# Fitting a nanobody to an integrating conjugative element protein

The surface this nanobody covers, on a bacterial integrating conjugative element protein, spans a short helix, several strands and their adjoining loops. It mixes hydrophobic side chains with acidic ones.

Target sequence: MKKHNKTWTRLIFLLCIISVALSKNSSAADFVYKKILLTQPINLVNIESYVNEILVVEPNFMIVKINKNTVIPGISLSPTKESDFIQRRVDIYFQDKQQLAHILKAGVDIFHKTKQKIVGRAFDAQIKQLEALGLTIFVGDNL

Starting nanobody: QVQLVESGGGLVQPGRSLRLSCAASGYISSKYIMAWYRQAPGKQRELVASIIGDTNTSYADSVKGRFTISRDNGKNTVYLQMNSLKPEDTAVYYCNVFKSSYWGQGTQVTVSS

Here is the predicted structure of the unmutated complex.
Amino acid sequence: MKKHNKTWTRLIFLLCIISVALSKNSSAADFVYKKILLTQPINLVNIESYVNEILVVEPNFMIVKINKNTVIPGISLSPTKESDFIQRRVDIYFQDKQQLAHILKAGVDIFHKTKQKIVGRAFDAQIKQLEALGLTIFVGDNL
Amino acid sequence: QVQLVESGGGLVQPGRSLRLSCAASGYISSKYIMAWYRQAPGKQRELVASIIGDTNTSYADSVKGRFTISRDNGKNTVYLQMNSLKPEDTAVYYCNVFKSSYWGQGTQVTVSS
Repeated sequence: MKKHNKTWTRLIFLLCIISVALSKNSSAADFVYKKILLTQPINLVNIESYVNEILVVEPNFMIVKINKNTVIPGISLSPTKESDFIQRRVDIYFQDKQQLAHILKAGVDIFHKTKQKIVGRAFDAQIKQLEALGLTIFVGDNL
Repeated sequence: QVQLVESGGGLVQPGRSLRLSCAASGYISSKYIMAWYRQAPGKQRELVASIIGDTNTSYADSVKGRFTISRDNGKNTVYLQMNSLKPEDTAVYYCNVFKSSYWGQGTQVTVSS
């Protein structure tokens, strides 16, 4: 009875690993990223069931993760590029109120602020804009 | 990590109003889509209201014109103003970052004569 249980336990464990792997591979192959423009009102109640994840929200667009070949009635789905959704963790140092105002105007997604720095996330274009203004920025891993 | 705590639920008579609050701790980006869901006994959880940014709001047809979602980014709080309450609004109301695993524990709203 106990020796029989060890054999069955290893078999059950192997079957669980195979099942999880198959499910993961199927799910990974079925998703794409698309852009939705927010220039017109969109009722999120009507699109909730089509959307798996929200990656980016900006004033005029969002990037969504959807199943491959999904069509959302009344919604235009556009291709995406990395510059639309890749953001980096940033520490942005400022020396005065004018530099702080530049950070705020650039639209950096702020996590918190100390007396000397903003900690947040930013697109590469925002980082370039602020570096061109002379701000010191430390760039971390992708988010 | 984000922790969400709802408050403001209770027992009210039909036609009355309640204001729900969702206080967040930790990071809430002003760019997150915030949402209110509700779940009545024996029913599926349903999206009731959502807000993109400060002003881009959406509502389920059953609450449109009666409920108003808003947010105060300075207080890290999302609100649901519920006017002209009906017995069918009876449910547990949940705050959620839309399409995320960040949920509150819920607050009970009971509308009964």

All structures and binding effects here are computed predictions, not measurements. Numbering runs sequentially along each chain rather than by an antibody scheme. Each step makes replacements in the current lead, the best nanobody so far, and is compared with it.

## The binding loops and the helix

Problem 1. Binder Y27 rests on target I110 and F111, and I52 on target L38 and L44. K99 hydrogen-bonds to the target backbone at E48 and V51 and also touches E53 and I54. With Y27H+I52L+K99A, would you predict a stronger or weaker binder?

Solution. Much weaker. No reliable pose emerges, and no single replacement can be blamed.

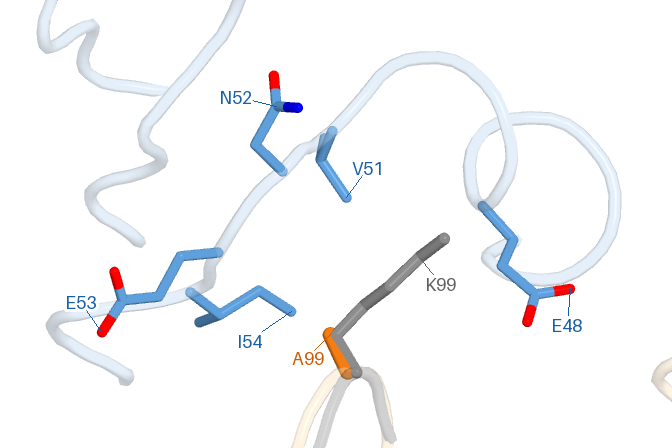
K99A near target E48, V51 and I54, with old side chains gray, new ones orange and the target blue. Each close-up shows one of several predicted models, with close polar atoms joined by dashes; a bond that most other predictions lack is treated as absent in the text.

Problem 2. K99I changes only that CDR3 lysine. Is this a stronger or weaker candidate?

Solution. Far weaker, the prediction suggests. The pose shifts and isoleucine touches only target I54. It cannot replace lysine's hydrogen-bonding amine, which probably anchors the loop.

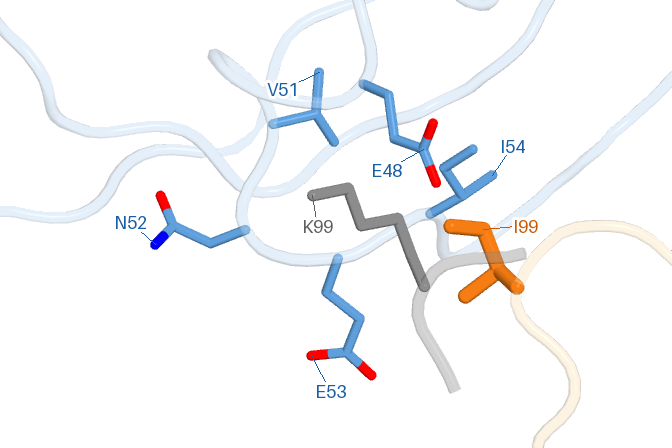
K99I beside target E48, V51, E53 and I54.

Problem 3. Binder G53, in CDR2, has no steady target contact. Where does G53F stand in predicted binding?

Solution. Ahead, and it becomes the current lead. The ring lies against target V57, E58 and P59, probably burying surface that glycine leaves uncovered.

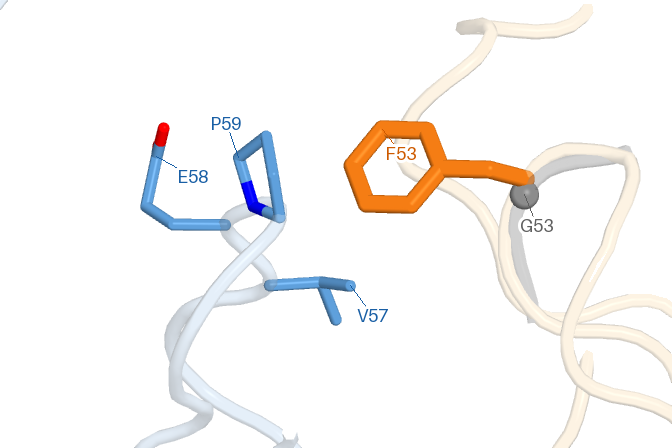
G53F beside target V57, E58 and P59.

Problem 4. Binder I52 touches target L38 and L44, while Y32 and T55 make no lasting contact. Is Y32A+I52M+T55G expected to bind less well?

Solution. No, it is predicted to bind better, and all three replacements carry forward. M52 keeps only L44, and A32 and G55 make no steady contact. In CDR1, Y27 trades target I110 for H112, S29 reaches target F111, and the S30 backbone bonds to target D109. Binder I33 loses target I54, and S50 loosens from L44. CDR1 may be settling better, but the credit cannot be divided.

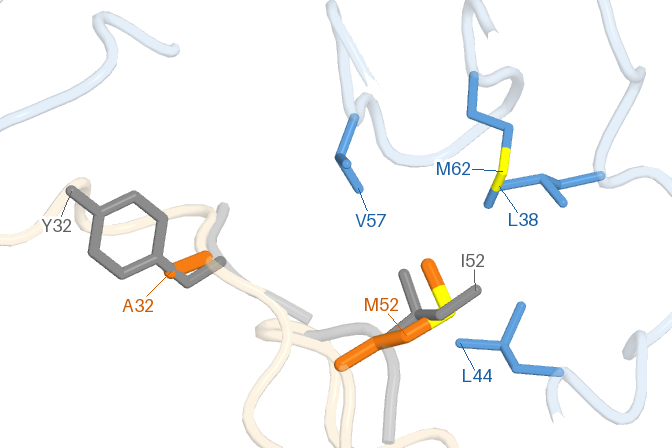
I52M and Y32A with target L38, L44, V57 and M62.

## CDR1 and CDR2 on the strands

Problem 5. Binder S29 hydrogen-bonds to target D109 and touches F111. S30 bonds to target D109 and I110, and the Y59 backbone to target N43. Could S29D+S30V+Y59L boost predicted affinity?

Solution. No, it likely falls sharply. D29 forms a salt bridge with target R121 instead of its old contacts, V30 merely rests on D109, and L59 keeps the backbone bond. Binder K31 gains a salt bridge to D109 but loses target G107. The lost CDR1 hydrogen bonds may outweigh the new charge pairs.

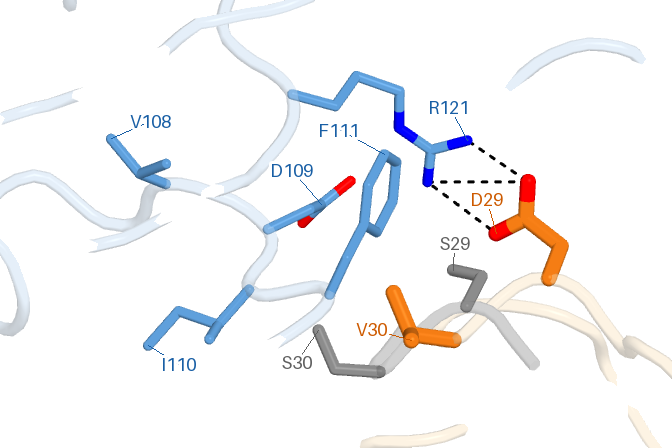
S30V and S29D near target D109, I110, F111 and R121.

Problem 6. Binder S29 meets target D109 and F111, F53 covers target V57 to P59, and S101 has no steady partner. Would you predict S29N+F53G+S101E to be stronger or weaker?

Solution. Much weaker. N29 only grazes D109, G53 and E101 find no partner, and S30 loses its hydrogen bonds. Both removing the ring and disturbing CDR1 plausibly contribute.

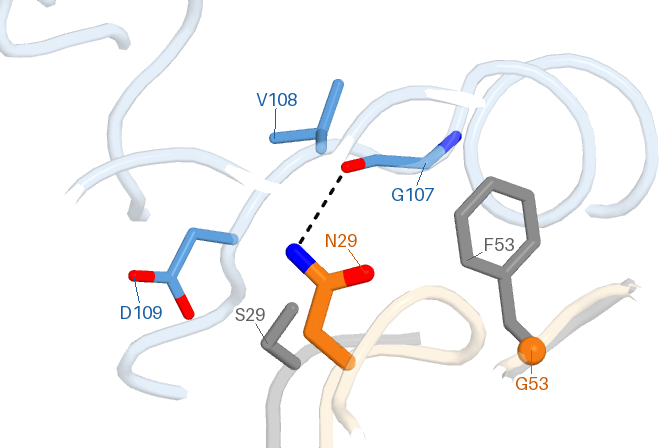
S29N and F53G with target G107, V108 and D109, the old binder overlaid on the new pose.

Problem 7. Binder I28 only brushes target I110 and F111. Is I28V a stronger or weaker candidate?

Solution. Neither; it is predicted to be equivalent and is not kept. Valine brushes the same pair, so the missing carbon probably does little.

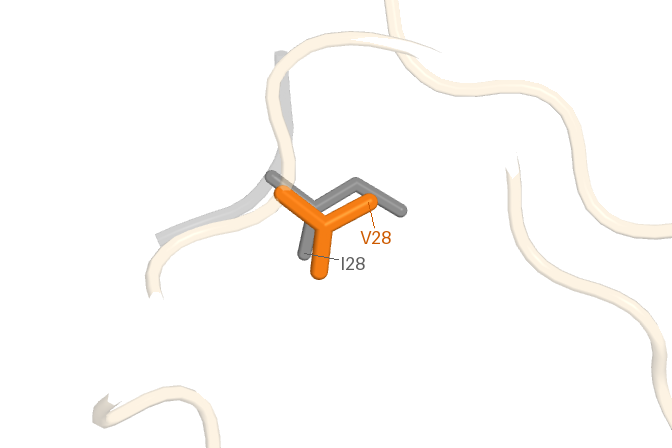
I28V, with no target residue close enough to draw.

Problem 8. Binder M52 touches target L44, F53 covers target V57 to P59, and G55 has no steady contact. Where does M52I+F53G+G55T stand in predicted binding?

Solution. Behind the current lead. I52 still meets L44, while G53 and T55 hold nothing. Losing the ring is a likely cause, consistent with step 3.

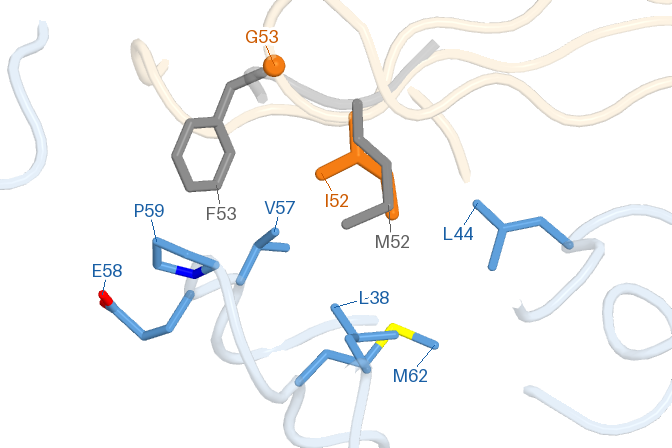
M52I and F53G near target L44, V57, E58 and P59.

## The two flanks of the interface

Problem 9. Binder I28 is peripheral. K31 forms a salt bridge with target E58, touches D109 and bonds to the G107 backbone. S58 bonds to the target backbone at I42 and L44. Is I28W+K31Y+S58L expected to bind less well?

Solution. Yes, far less well, with no dependable pose. Tyrosine lacks lysine's charge and leucine lacks serine's hydroxyl, so either could be responsible, as could tryptophan's bulk.

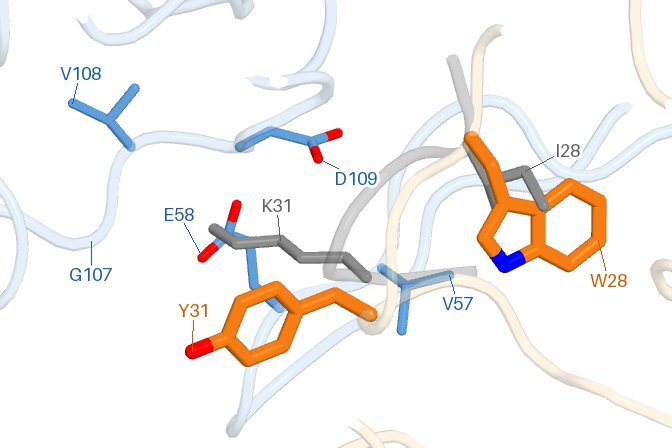
K31Y and I28W overlaid on the earlier pose near target E58, G107 and D109.

Problem 10. Binder S29 bonds to target D109, S50 skims target L44, and F53 covers target V57 to P59. Could S29G+S50D+F53R boost predicted affinity?

Solution. No, it likely drops steeply, and the placement is uncertain. Possible costs include the lost hydroxyl at 29 and new charges beside hydrophobic target residues.

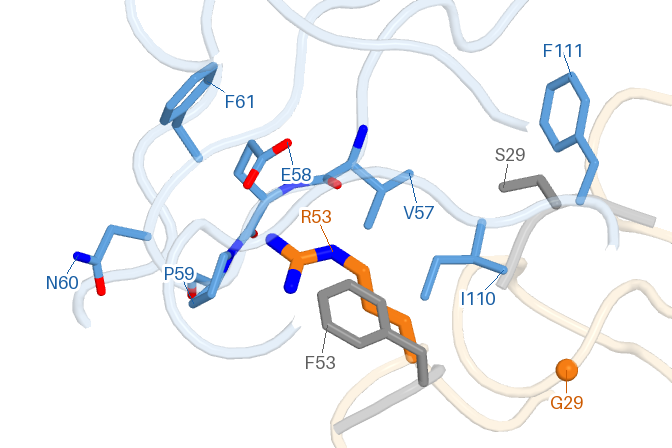
F53R and S29G overlaid on the earlier pose near target V57, E58, P59 and F111.

Problem 11. Binder I28 is peripheral, S30 bonds to target D109 and I110, and K31 pairs with target E58. Would you predict I28T+S30I+K31G to be stronger or weaker?

Solution. Much weaker, without a trustworthy pose. Glycine removes a positive charge between two target acids, a plausible cause that this step does not isolate.

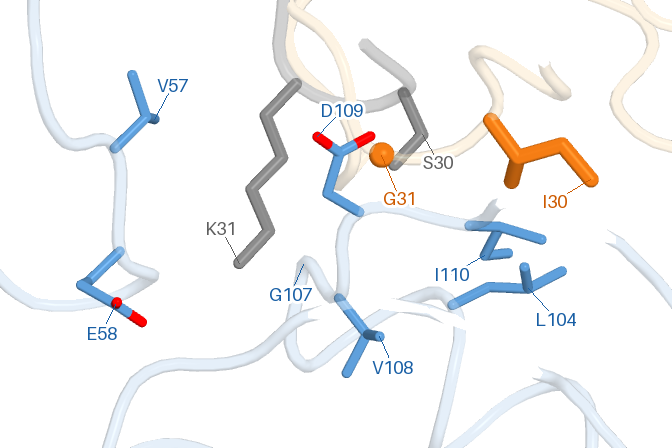
S30I and K31G near target E58, G107, D109 and I110.

Problem 12. Binder G26 grazes target F111, Y27 rests on F111 and H112, and S58 bonds to the target backbone at I42 and L44. Is G26S+Y27F+S58E a stronger or weaker candidate?

Solution. Far weaker, by prediction, and no clear pose forms. Glutamate may not fit where serine approaches the backbone, though the CDR1 replacements could also matter.

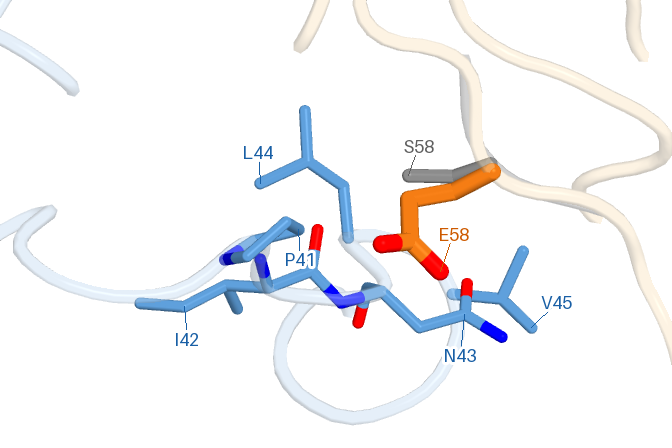
S58E overlaid on the earlier pose near target I42, N43 and L44.

Problem 13. Binder I28 is peripheral, S58 sits against target I42 to L44, and the Y59 backbone bonds to target N43. Where does I28A+S58Y+Y59R stand in predicted binding?

Solution. Far behind, with no reliable pose. Tyrosine might crowd the serine's site, but its effect cannot be separated from the others.

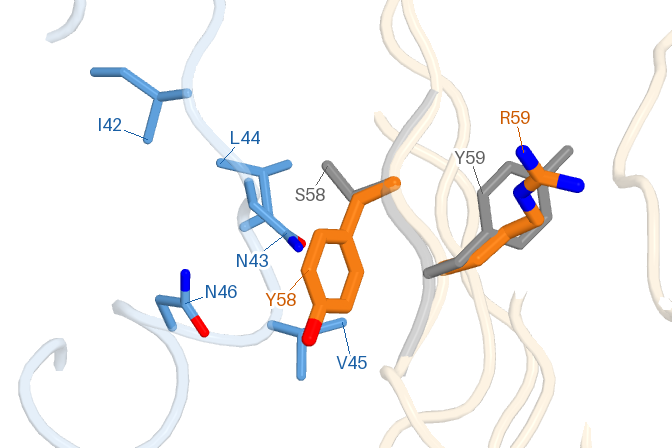
S58Y and Y59R overlaid on the earlier pose near target I42, N43 and L44.

Problem 14. Binder S30 bonds to target D109 and I110, K31 to target E58 and G107, and S58 to target I42 and L44. Is S30I+K31G+S58T expected to bind less well?

Solution. Yes, much less well, and the pose is unresolved. Threonine retains a hydroxyl, so suspicion falls more on S30I+K31G, shared with step 11.

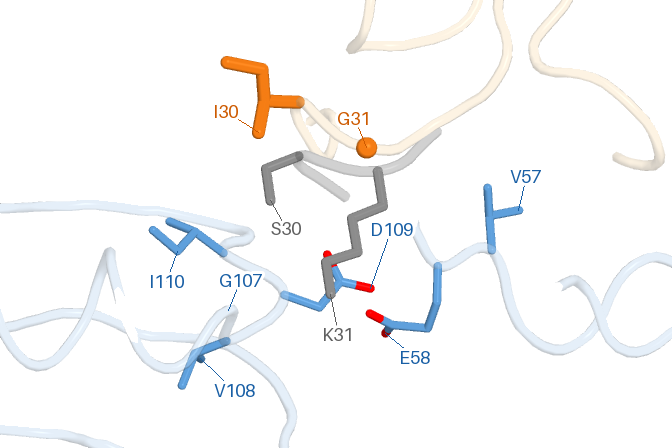
S30I and K31G overlaid on the earlier pose near target E58, D109 and I110.

## CDR1 beside the target's aspartate

Problem 15. Binder S30 bonds to target D109 and I110, partly through its backbone. Could S30I alone boost predicted affinity?

Solution. No, it likely stays level, and the current lead stands. Isoleucine lies against both residues and keeps the backbone-to-backbone bond with I110, perhaps offsetting the lost bonds. This points toward K31G in steps 11 and 14, although it is never tested alone.

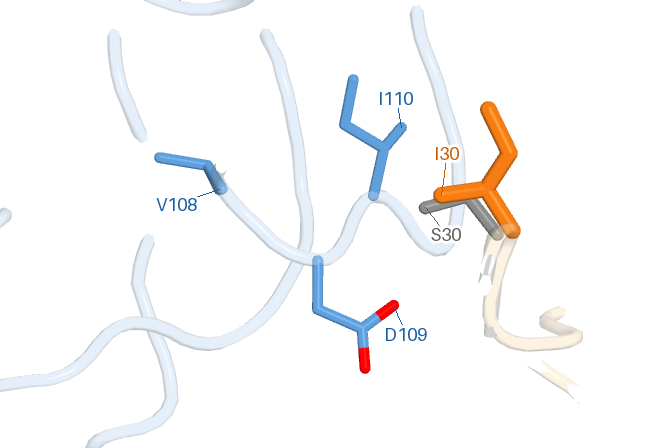
S30I beside target V108, D109 and I110.

Problem 16. Binder S29 hydrogen-bonds to target D109 and touches F111. Would you predict S29K to be stronger or weaker?

Solution. Much weaker. Lysine touches D109 without forming a salt bridge, and both the hydrogen bond and the F111 contact disappear. The site seems to suit a small hydroxyl, which also fits the results with aspartate, asparagine and glycine.

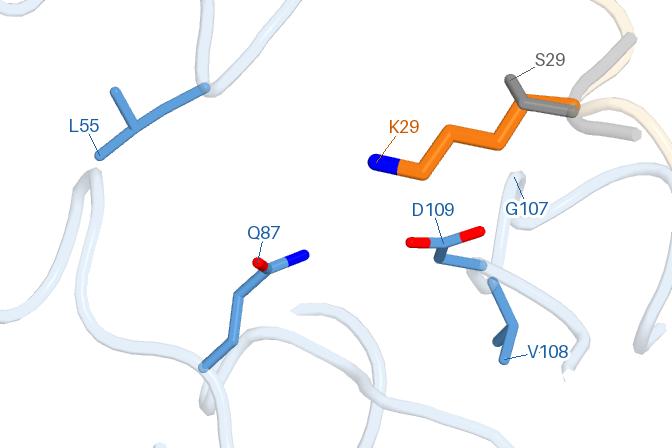
S29K near target G107, V108 and D109, the old binder overlaid on the new pose.

## What the target wants

The best design comes from step 4 and carries Y32A+I52M+G53F+T55G. It is predicted to bind far better than the start, with a confidently modelled interface.

Final nanobody: QVQLVESGGGLVQPGRSLRLSCAASGYISSKAIMAWYRQAPGKQRELVASIMFDGNTSYADSVKGRFTISRDNGKNTVYLQMNSLKPEDTAVYYCNVFKSSYWGQGTQVTVSS

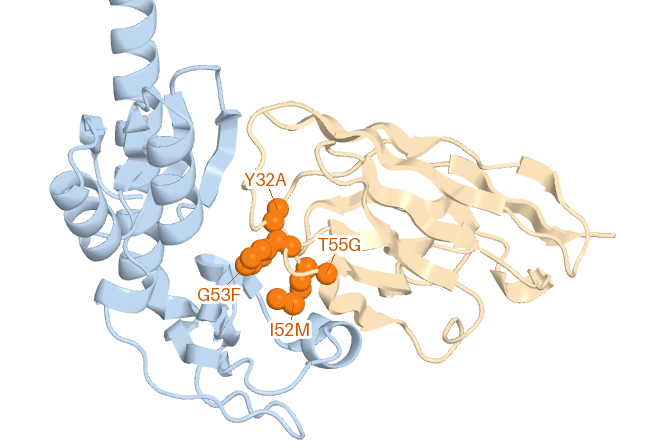
The final complex, with the target pale blue, the binder pale orange and changed side chains as orange spheres.

The predictions favor a hydrophobic center, with binder I33, M52 and F98 around target L44, L47 on target V45, and an aromatic ring at binder 53 over target V57 to P59. Binder Y37 hydrogen-bonds to target E48, and Y27 covers target F111 and H112.

Around this center, they favor precise polar contacts. Single replacements support lysine at binder 99, by target E48 and V51, and serine at 29, by target D109. Lysine at 31, facing target E58, and serine at 58, against the target backbone, also look valuable, though that evidence comes from combined replacements.

Binder 28 tolerates valine and 30 tolerates isoleucine, without predicted gain. The predictions argue against stripping either lysine of its amine, removing the ring at 53, or trading the serines at 29 and 58 for larger or charged side chains.